A tyrosine in a surface loop is the landmark of this site on the ferredoxin subunit of a non-heme iron oxygenase from Pseudomonadota. Around it lie prolines, leucines and several acidic side chains, and the binder facing them is a nanobody.

Target sequence: MNWTRIAAVDEVEDDAGMPFKLDGRDLALFRSGGEFFAADNVCTHQYALLTDGYVEDGCVECPLHQAQFDLRTGEPRCAPATQPIRIYPVKVEDEAVYVAVE

Starting nanobody: QVKLEESGGGLVQAGGSLRLSCAASERNENFVTFAWFRQAPGAEREFVAVISWRHGSSYYADSVKGRFTISRDNAKVTVYLQMNNLKREDTAVYFCAVLVRLGGRGRGPTEDYWGQGTQVTVSS

Folding the sequences together gives this model.
Amino acid sequence: MNWTRIAAVDEVEDDAGMPFKLDGRDLALFRSGGEFFAADNVCTHQYALLTDGYVEDGCVECPLHQAQFDLRTGEPRCAPATQPIRIYPVKVEDEAVYVAVE
Amino acid sequence: QVKLEESGGGLVQAGGSLRLSCAASERNENFVTFAWFRQAPGAEREFVAVISWRHGSSYYADSVKGRFTISRDNAKVTVYLQMNNLKREDTAVYFCAVLVRLGGRGRGPTEDYWGQGTQVTVSS
Repeated sequence: MNWTRIAAVDEVEDDAGMPFKLDGRDLALFRSGGEFFAADNVCTHQYALLTDGYVEDGCVECPLHQAQFDLRTGEPRCAPATQPIRIYPVKVEDEAVYVAVE
Repeated sequence: QVKLEESGGGLVQAGGSLRLSCAASERNENFVTFAWFRQAPGAEREFVAVISWRHGSSYYADSVKGRFTISRDNAKVTVYLQMNNLKREDTAVYFCAVLVRLGGRGRGPTEDYWGQGTQVTVSS
């Protein structure tokens, strides 16, 4: 498992996300409730980016159709989303956030 | 009512380059994303690229990754699509779209607005 440093802990606002690229992937790093999550940044309906969405209670709302995804599991919480988003391992060490894509 | 005007389409030989522009009729603090879609004759409209208005981050369809670049100029309220190494399969009408949040809050419903399209034809 190859960990990559993405950001300092204080670079990510609570209840928000920041986009990043890793190994050619378009990803997002979210913070909610002091906890960090990493996911694909593209909404399953394509031309919406989840870092433009609303983050609350460990969930991100896609700006296109208000589809909601659980940031811990990637599972949709209700219609209209029917397919999950991919979630990636995250760890915090030395006040920095690391993500692994494998 | 946001109006989008695409320009820059035309005829280009395979391997060539073309730059599309999409100008919005007004500045709007509630712009979320701009995107390019395309539609070839007899096909369904397909996603090409998207850019976050606020963050500037972008995402591309696999078929155009590495060849196309979406960018924005916030001051001119304009989005661009730089298309390099064009192939015959890139021939299509290209549409610009903008996603706008209603009500001016960081949450809530959005509505999309579409341009009329600009033709790109890639010859052999």

Every structure and every change in binding described here comes from computation, and none from measurement. Numbering runs sequentially along each chain, without an antibody scheme. Each mutant carries one replacement in the binder and is compared with the working design, the best so far.

Problem: In CDR3, binder Arg101 hydrogen-bonds to the backbone of target Asp52. What does changing arginine 101 to tyrosine do?

Solution: Predicted affinity increases, and Tyr101 enters the working design. It keeps the hydrogen bond and also packs on target Pro63, although binder Arg107 loses its salt bridge to target Glu61. An aromatic face against a proline ring is a plausible source of the gain.

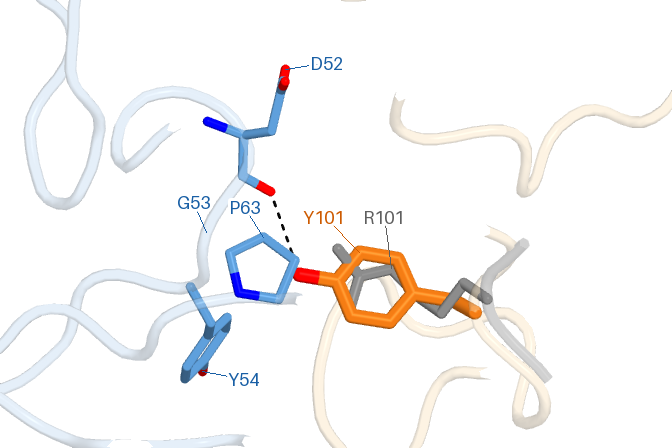
Arginine 101 to tyrosine near target Asp52 and Pro63, with the old side chain gray, the new one orange and target residues blue. Throughout, dashed lines are the polar contacts of just the one model drawn; a bond that most other predictions lack is treated as absent in the text.

Problem: His55 in CDR2 lies against target Pro19 and Thr51 and hydrogen-bonds to the Thr51 backbone. How does histidine 55 to phenylalanine fare?

Solution: The modelled interaction gets stronger, so Phe55 is kept. It touches the same residues without the hydrogen bond, suggesting that this patch values a nonpolar surface more than a polar partner.

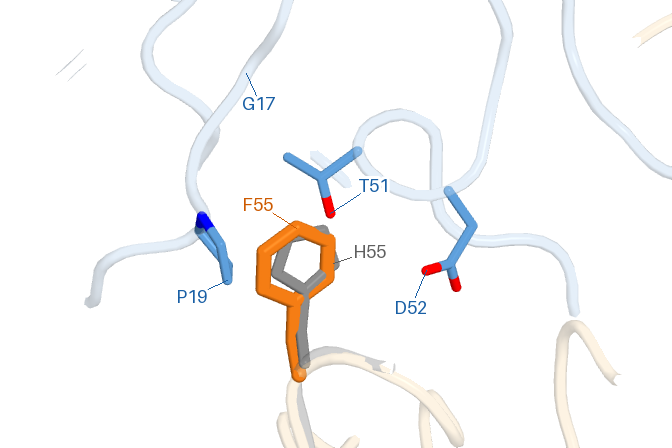
Histidine 55 to phenylalanine beside target Pro19 and Thr51.

Problem: Tyr59 in CDR2 rests on target Asp26 and Val42. What follows from tyrosine 59 to lysine?

Solution: The mutant underperforms in silico and is dropped. Lysine reaches Val42 but forms no salt bridge with Asp26, so the broad ring is probably given up for little return.

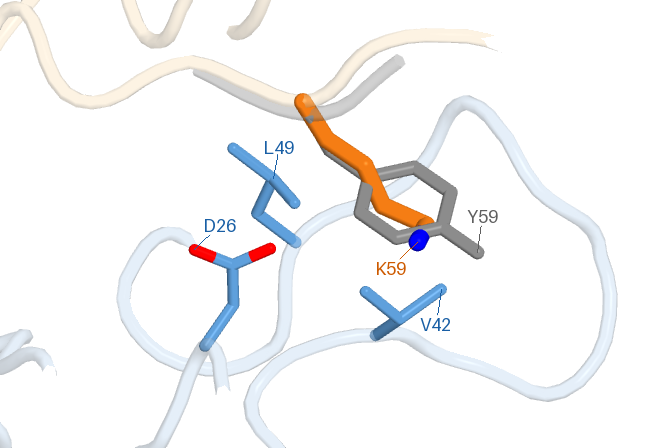
Tyrosine 59 to lysine near target Asp26 and Val42.

Problem: Thr110 in CDR3 hydrogen-bonds to the backbone of target Pro63. What is the effect of threonine 110 to alanine?

Solution: The predicted effect is negative, and threonine stays. Alanine only grazes target Pro63 and Gln66, and binder Gly108 loses its backbone hydrogen bond to target Glu61. Threonine may help seat this stretch of the loop.

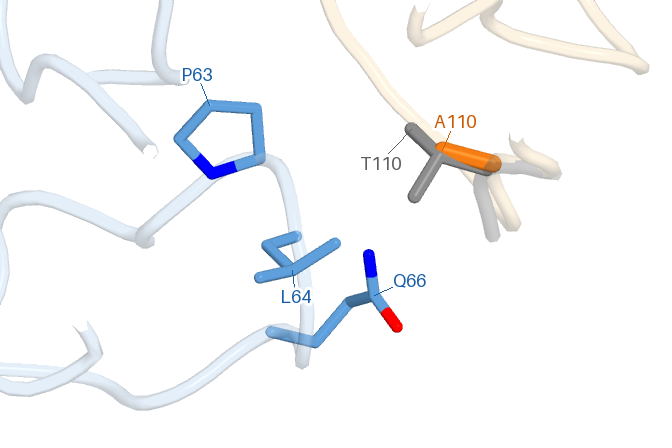
Threonine 110 to alanine near target Pro63 and Gln66.

Problem: Thr33 in CDR1 makes only glancing contact with target Tyr47 and Asp52. What happens with threonine 33 to histidine?

Solution: Predicted affinity increases greatly, and His33 joins the working design. Its ring packs on target Tyr47 and Ala48, apparently filling space that threonine leaves open. Elsewhere, binder Thr110 gains a hydrogen bond to target Gln66, while binder Tyr59 loses touch with target Asp26.

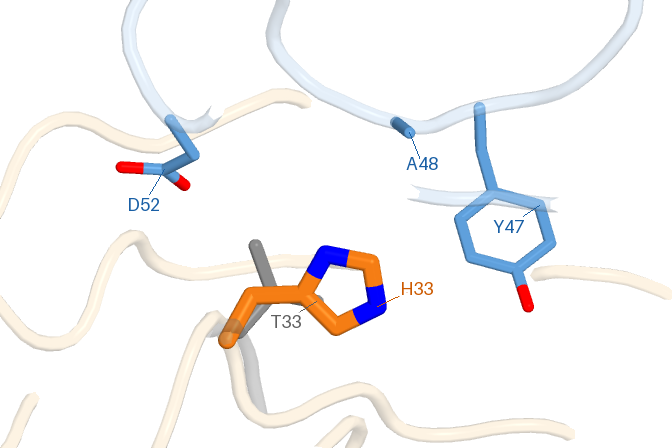
Threonine 33 to histidine beside target Tyr47, Ala48 and Asp52.

Problem: Binder Ser52, in CDR2, hydrogen-bonds to target Asp52. How does serine 52 to glycine compare?

Solution: This mutant is expected to be a weaker binder, so serine remains. Glycine hardly reaches target Leu49 or Asp52. A hydroxyl is a good partner for a carboxylate, and its loss is the likely cost.

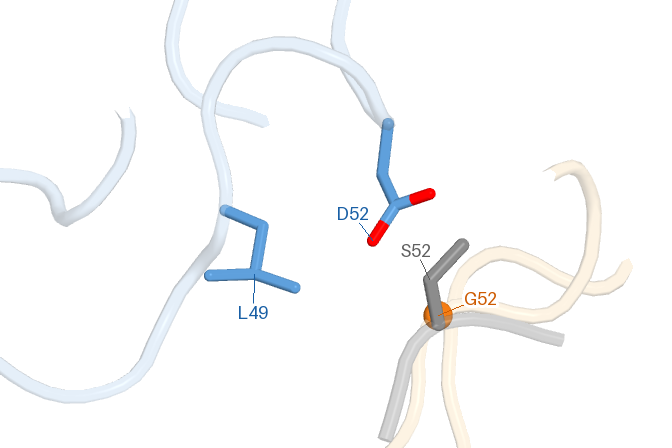
Serine 52 to glycine near target Leu49 and Asp52.

Problem: Binder His33 sits against target Tyr47 and Ala48. What comes of histidine 33 to alanine?

Solution: The modelled interaction gets weaker, and histidine is retained. Alanine merely brushes target Asp52, and the bond from binder Thr110 to target Gln66 disappears. Like threonine, it seems too short to cover Tyr47 and Ala48.

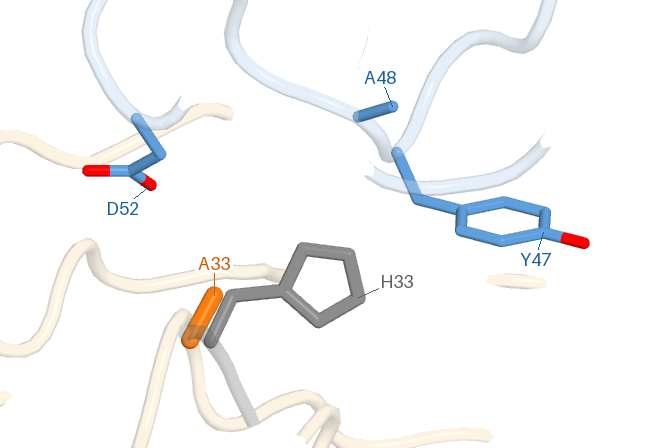
Histidine 33 to alanine near target Tyr47, Ala48 and Asp52.

Problem: Ser57 in CDR2 touches target Pro19. What does serine 57 to tryptophan do?

Solution: Predicted affinity decreases, and the replacement is set aside. Yet tryptophan packs on target Pro19, Phe20 and Lys21 and hydrogen-bonds to Asp26, so its own contacts do not explain the result. Binder Val50 loses contact with target Leu49, and the bulky ring may disturb how CDR2 sits.

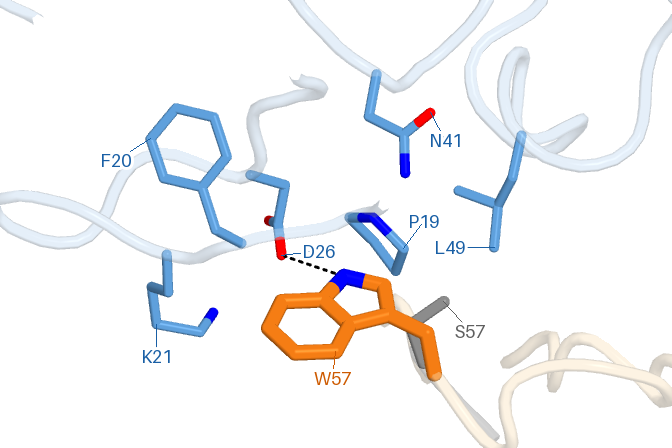
Serine 57 to tryptophan near target Pro19, Phe20, Lys21 and Asp26.

Problem: Binder Tyr101 packs on target Pro63 and hydrogen-bonds to the target's Asp52 backbone. How does tyrosine 101 to glycine fare?

Solution: The predicted effect is strongly negative, so tyrosine stays. Glycine scarcely meets target Pro63 and Leu64, and the binder shifts on the target. Binder His33 leaves target Tyr47 and Ala48 for Leu49 and Asp52, and binder Leu99 comes off Pro63. The tyrosine appears to anchor the whole arrangement.

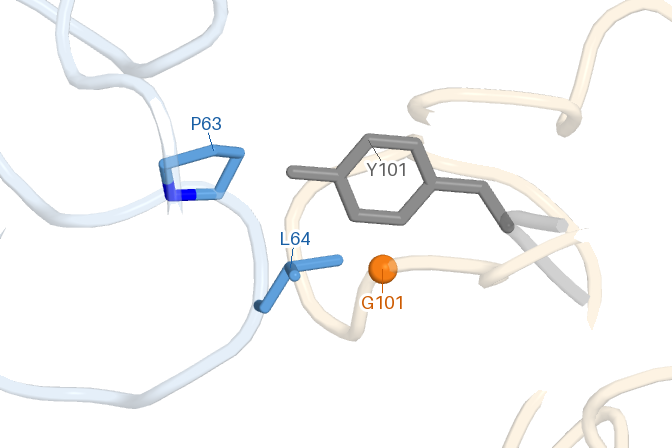
Tyrosine 101 to glycine near target Pro63 and Leu64, with the old binder laid onto the new pose.

Problem: Binder Thr110 now packs on target Pro63 and hydrogen-bonds to its backbone and to target Gln66. What follows from threonine 110 to phenylalanine?

Solution: The mutant underperforms in silico and is discarded. The ring touches Pro63, but the hydrogen bonds go, as do those from binder Gly108 to target Glu61 and Gln66. Taken with alanine, this suggests that the position needs a compact polar side chain.

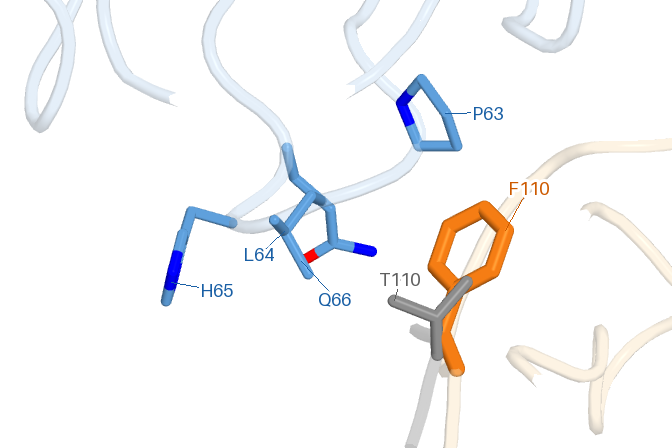
Threonine 110 to phenylalanine beside target Pro63, Leu64 and Gln66.

Problem: Asp112 in CDR3 has no lasting contact with the target. What is the effect of aspartate 112 to lysine?

Solution: Predicted affinity is about the same, and the working design keeps aspartate. Lysine hydrogen-bonds to target Tyr47, but such a bond may be worth little if it merely replaces one to water.

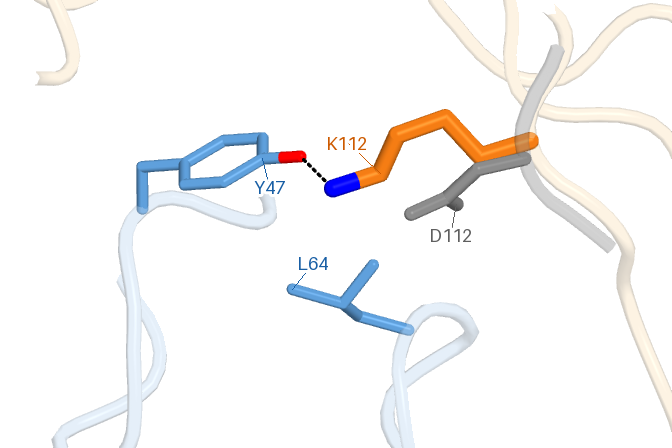
Aspartate 112 to lysine near target Tyr47 and Leu64.

Problem: Binder Ser57 lies against target Pro19. What happens with serine 57 to arginine?

Solution: A weaker binder is expected, and serine remains. Arginine still packs only on Pro19, and binder Val50 again parts from target Leu49. As with tryptophan, size may be the difficulty.

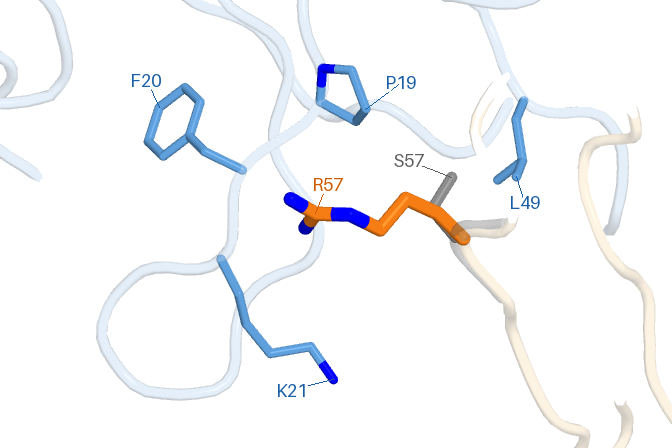
Serine 57 to arginine near target Pro19, Lys21 and Leu49.

Problem: Binder Phe55 covers target Pro19 and Thr51. How does phenylalanine 55 to leucine compare?

Solution: The modelled interaction is essentially unchanged, and phenylalanine stays. Leucine covers the same residues, while binder Arg54 gains a hydrogen bond to the target's Thr51 backbone. Nonpolar character seems to matter more here than aromaticity.

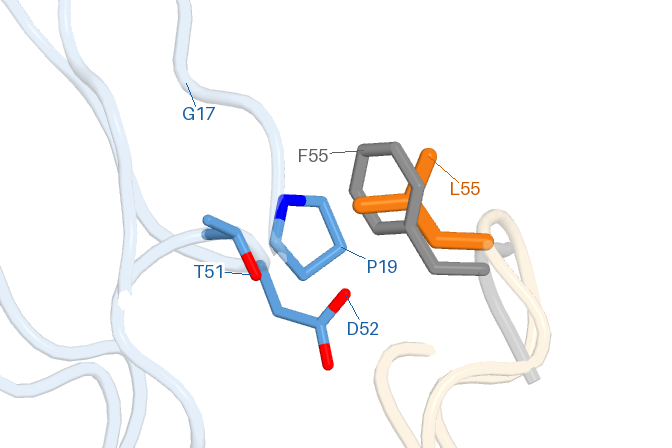
Phenylalanine 55 to leucine beside target Pro19 and Thr51.

Problem: Binder Ser57 has target Pro19 as its packing partner. What comes of serine 57 to asparagine?

Solution: The predicted effect is neutral, so the working design stands. Asparagine keeps the Pro19 contact, consistent with a position that accepts modest side chains better than large ones.

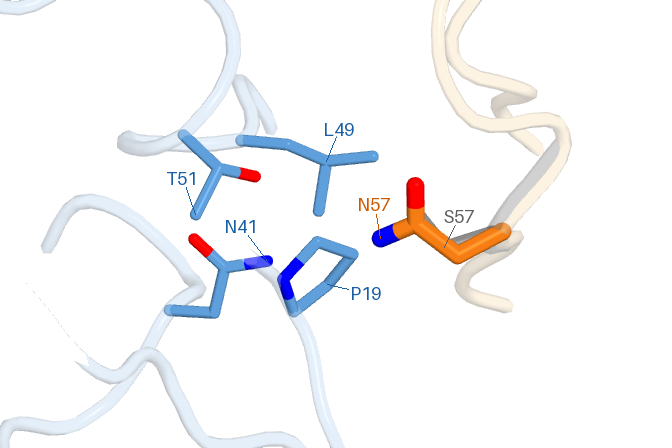
Serine 57 to asparagine near target Pro19, Leu49 and Thr51.

Problem: Leu99 in CDR3 packs on target Pro63 and Leu64. What does leucine 99 to phenylalanine do?

Solution: Predicted affinity decreases, and leucine is retained. Phenylalanine holds only Leu64, while binder His33 loses target Tyr47 and binder Thr110 loses its bond to target Gln66. The larger, flat ring probably fits poorly and unsettles its neighbours.

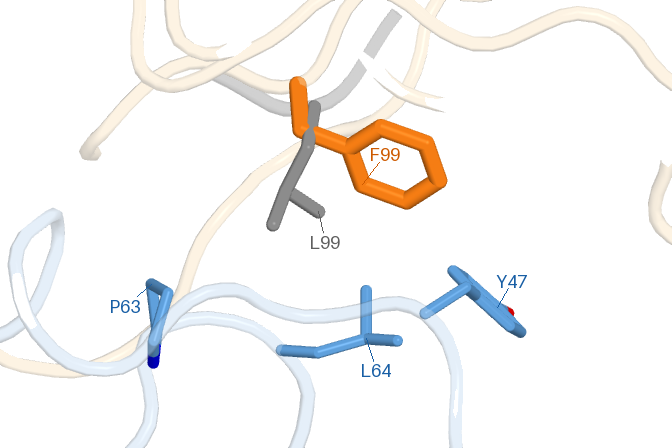
Leucine 99 to phenylalanine near target Tyr47, Pro63 and Leu64.

Problem: Arg107 in CDR3 packs on target Tyr54, hydrogen-bonds to it and forms a salt bridge with target Glu56. How does arginine 107 to lysine fare?

Solution: It performs about equally in silico, and arginine stays. Lysine keeps only the packing on Tyr54. The polar bonds may therefore add little, or the retained positive charge may suffice beside this acidic patch.

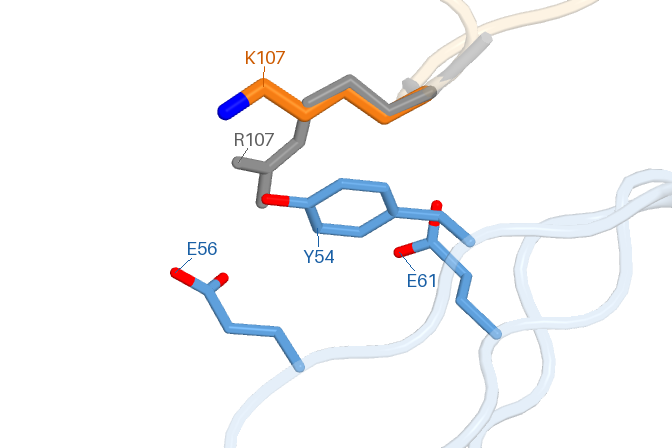
Arginine 107 to lysine near target Tyr54, Glu56 and Glu61.

Problem: Ser58 in CDR2 lies just within reach of target Lys21 and Asp26. What follows from serine 58 to valine?

Solution: Predicted affinity holds roughly steady, and valine is not adopted. It only skims Asp26, as suits a peripheral position. Binder Val50 loses target Leu49 here too, so that loss alone is unlikely to explain the results at binder position 57.

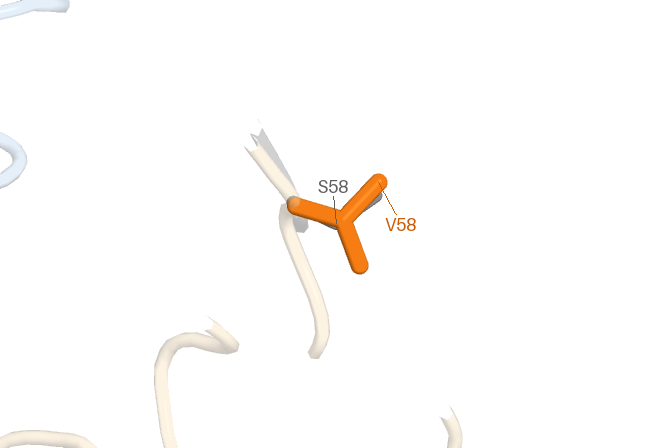
Serine 58 to valine, with no target residue close enough to be drawn.

The best design overall combines arginine 101 to tyrosine, histidine 55 to phenylalanine and threonine 33 to histidine. It is expected to be a much stronger binder than the starting nanobody, and its interface is predicted with confidence.

Final nanobody: QVKLEESGGGLVQAGGSLRLSCAASERNENFVHFAWFRQAPGAEREFVAVISWRFGSSYYADSVKGRFTISRDNAKVTVYLQMNNLKREDTAVYFCAVLVYLGGRGRGPTEDYWGQGTQVTVSS

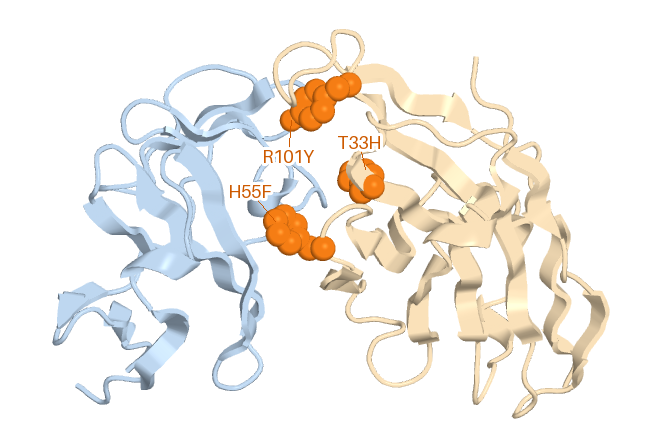
The final complex, with the target pale blue, the binder pale orange and the side chains that differ from the start as orange spheres.

The predictions favor close-fitting cover of the target's rings. Target Tyr47 and Ala48 are best served by histidine at binder position 33, with binder Phe37, Phe47 and Val50 also lying against that tyrosine. Target Pro63 suits tyrosine at binder position 101 and leucine at 99. Target Pro19 and Thr51 call for a nonpolar group at binder position 55, either phenylalanine or leucine, and target Val42 is better met by tyrosine than lysine at 59.

Among polar contacts, the predictions favor small hydroxyl-bearing residues: binder Ser52 facing target Asp52, and binder Thr110 facing the target's Pro63 backbone and Gln66. Arginine and lysine both serve at binder position 107, and the replacements tried at 58 and 112 matter little. In the binder, they advise against trimming positions 33, 52, 101 or 110, and against large side chains at 57 or phenylalanine at 99 or 110.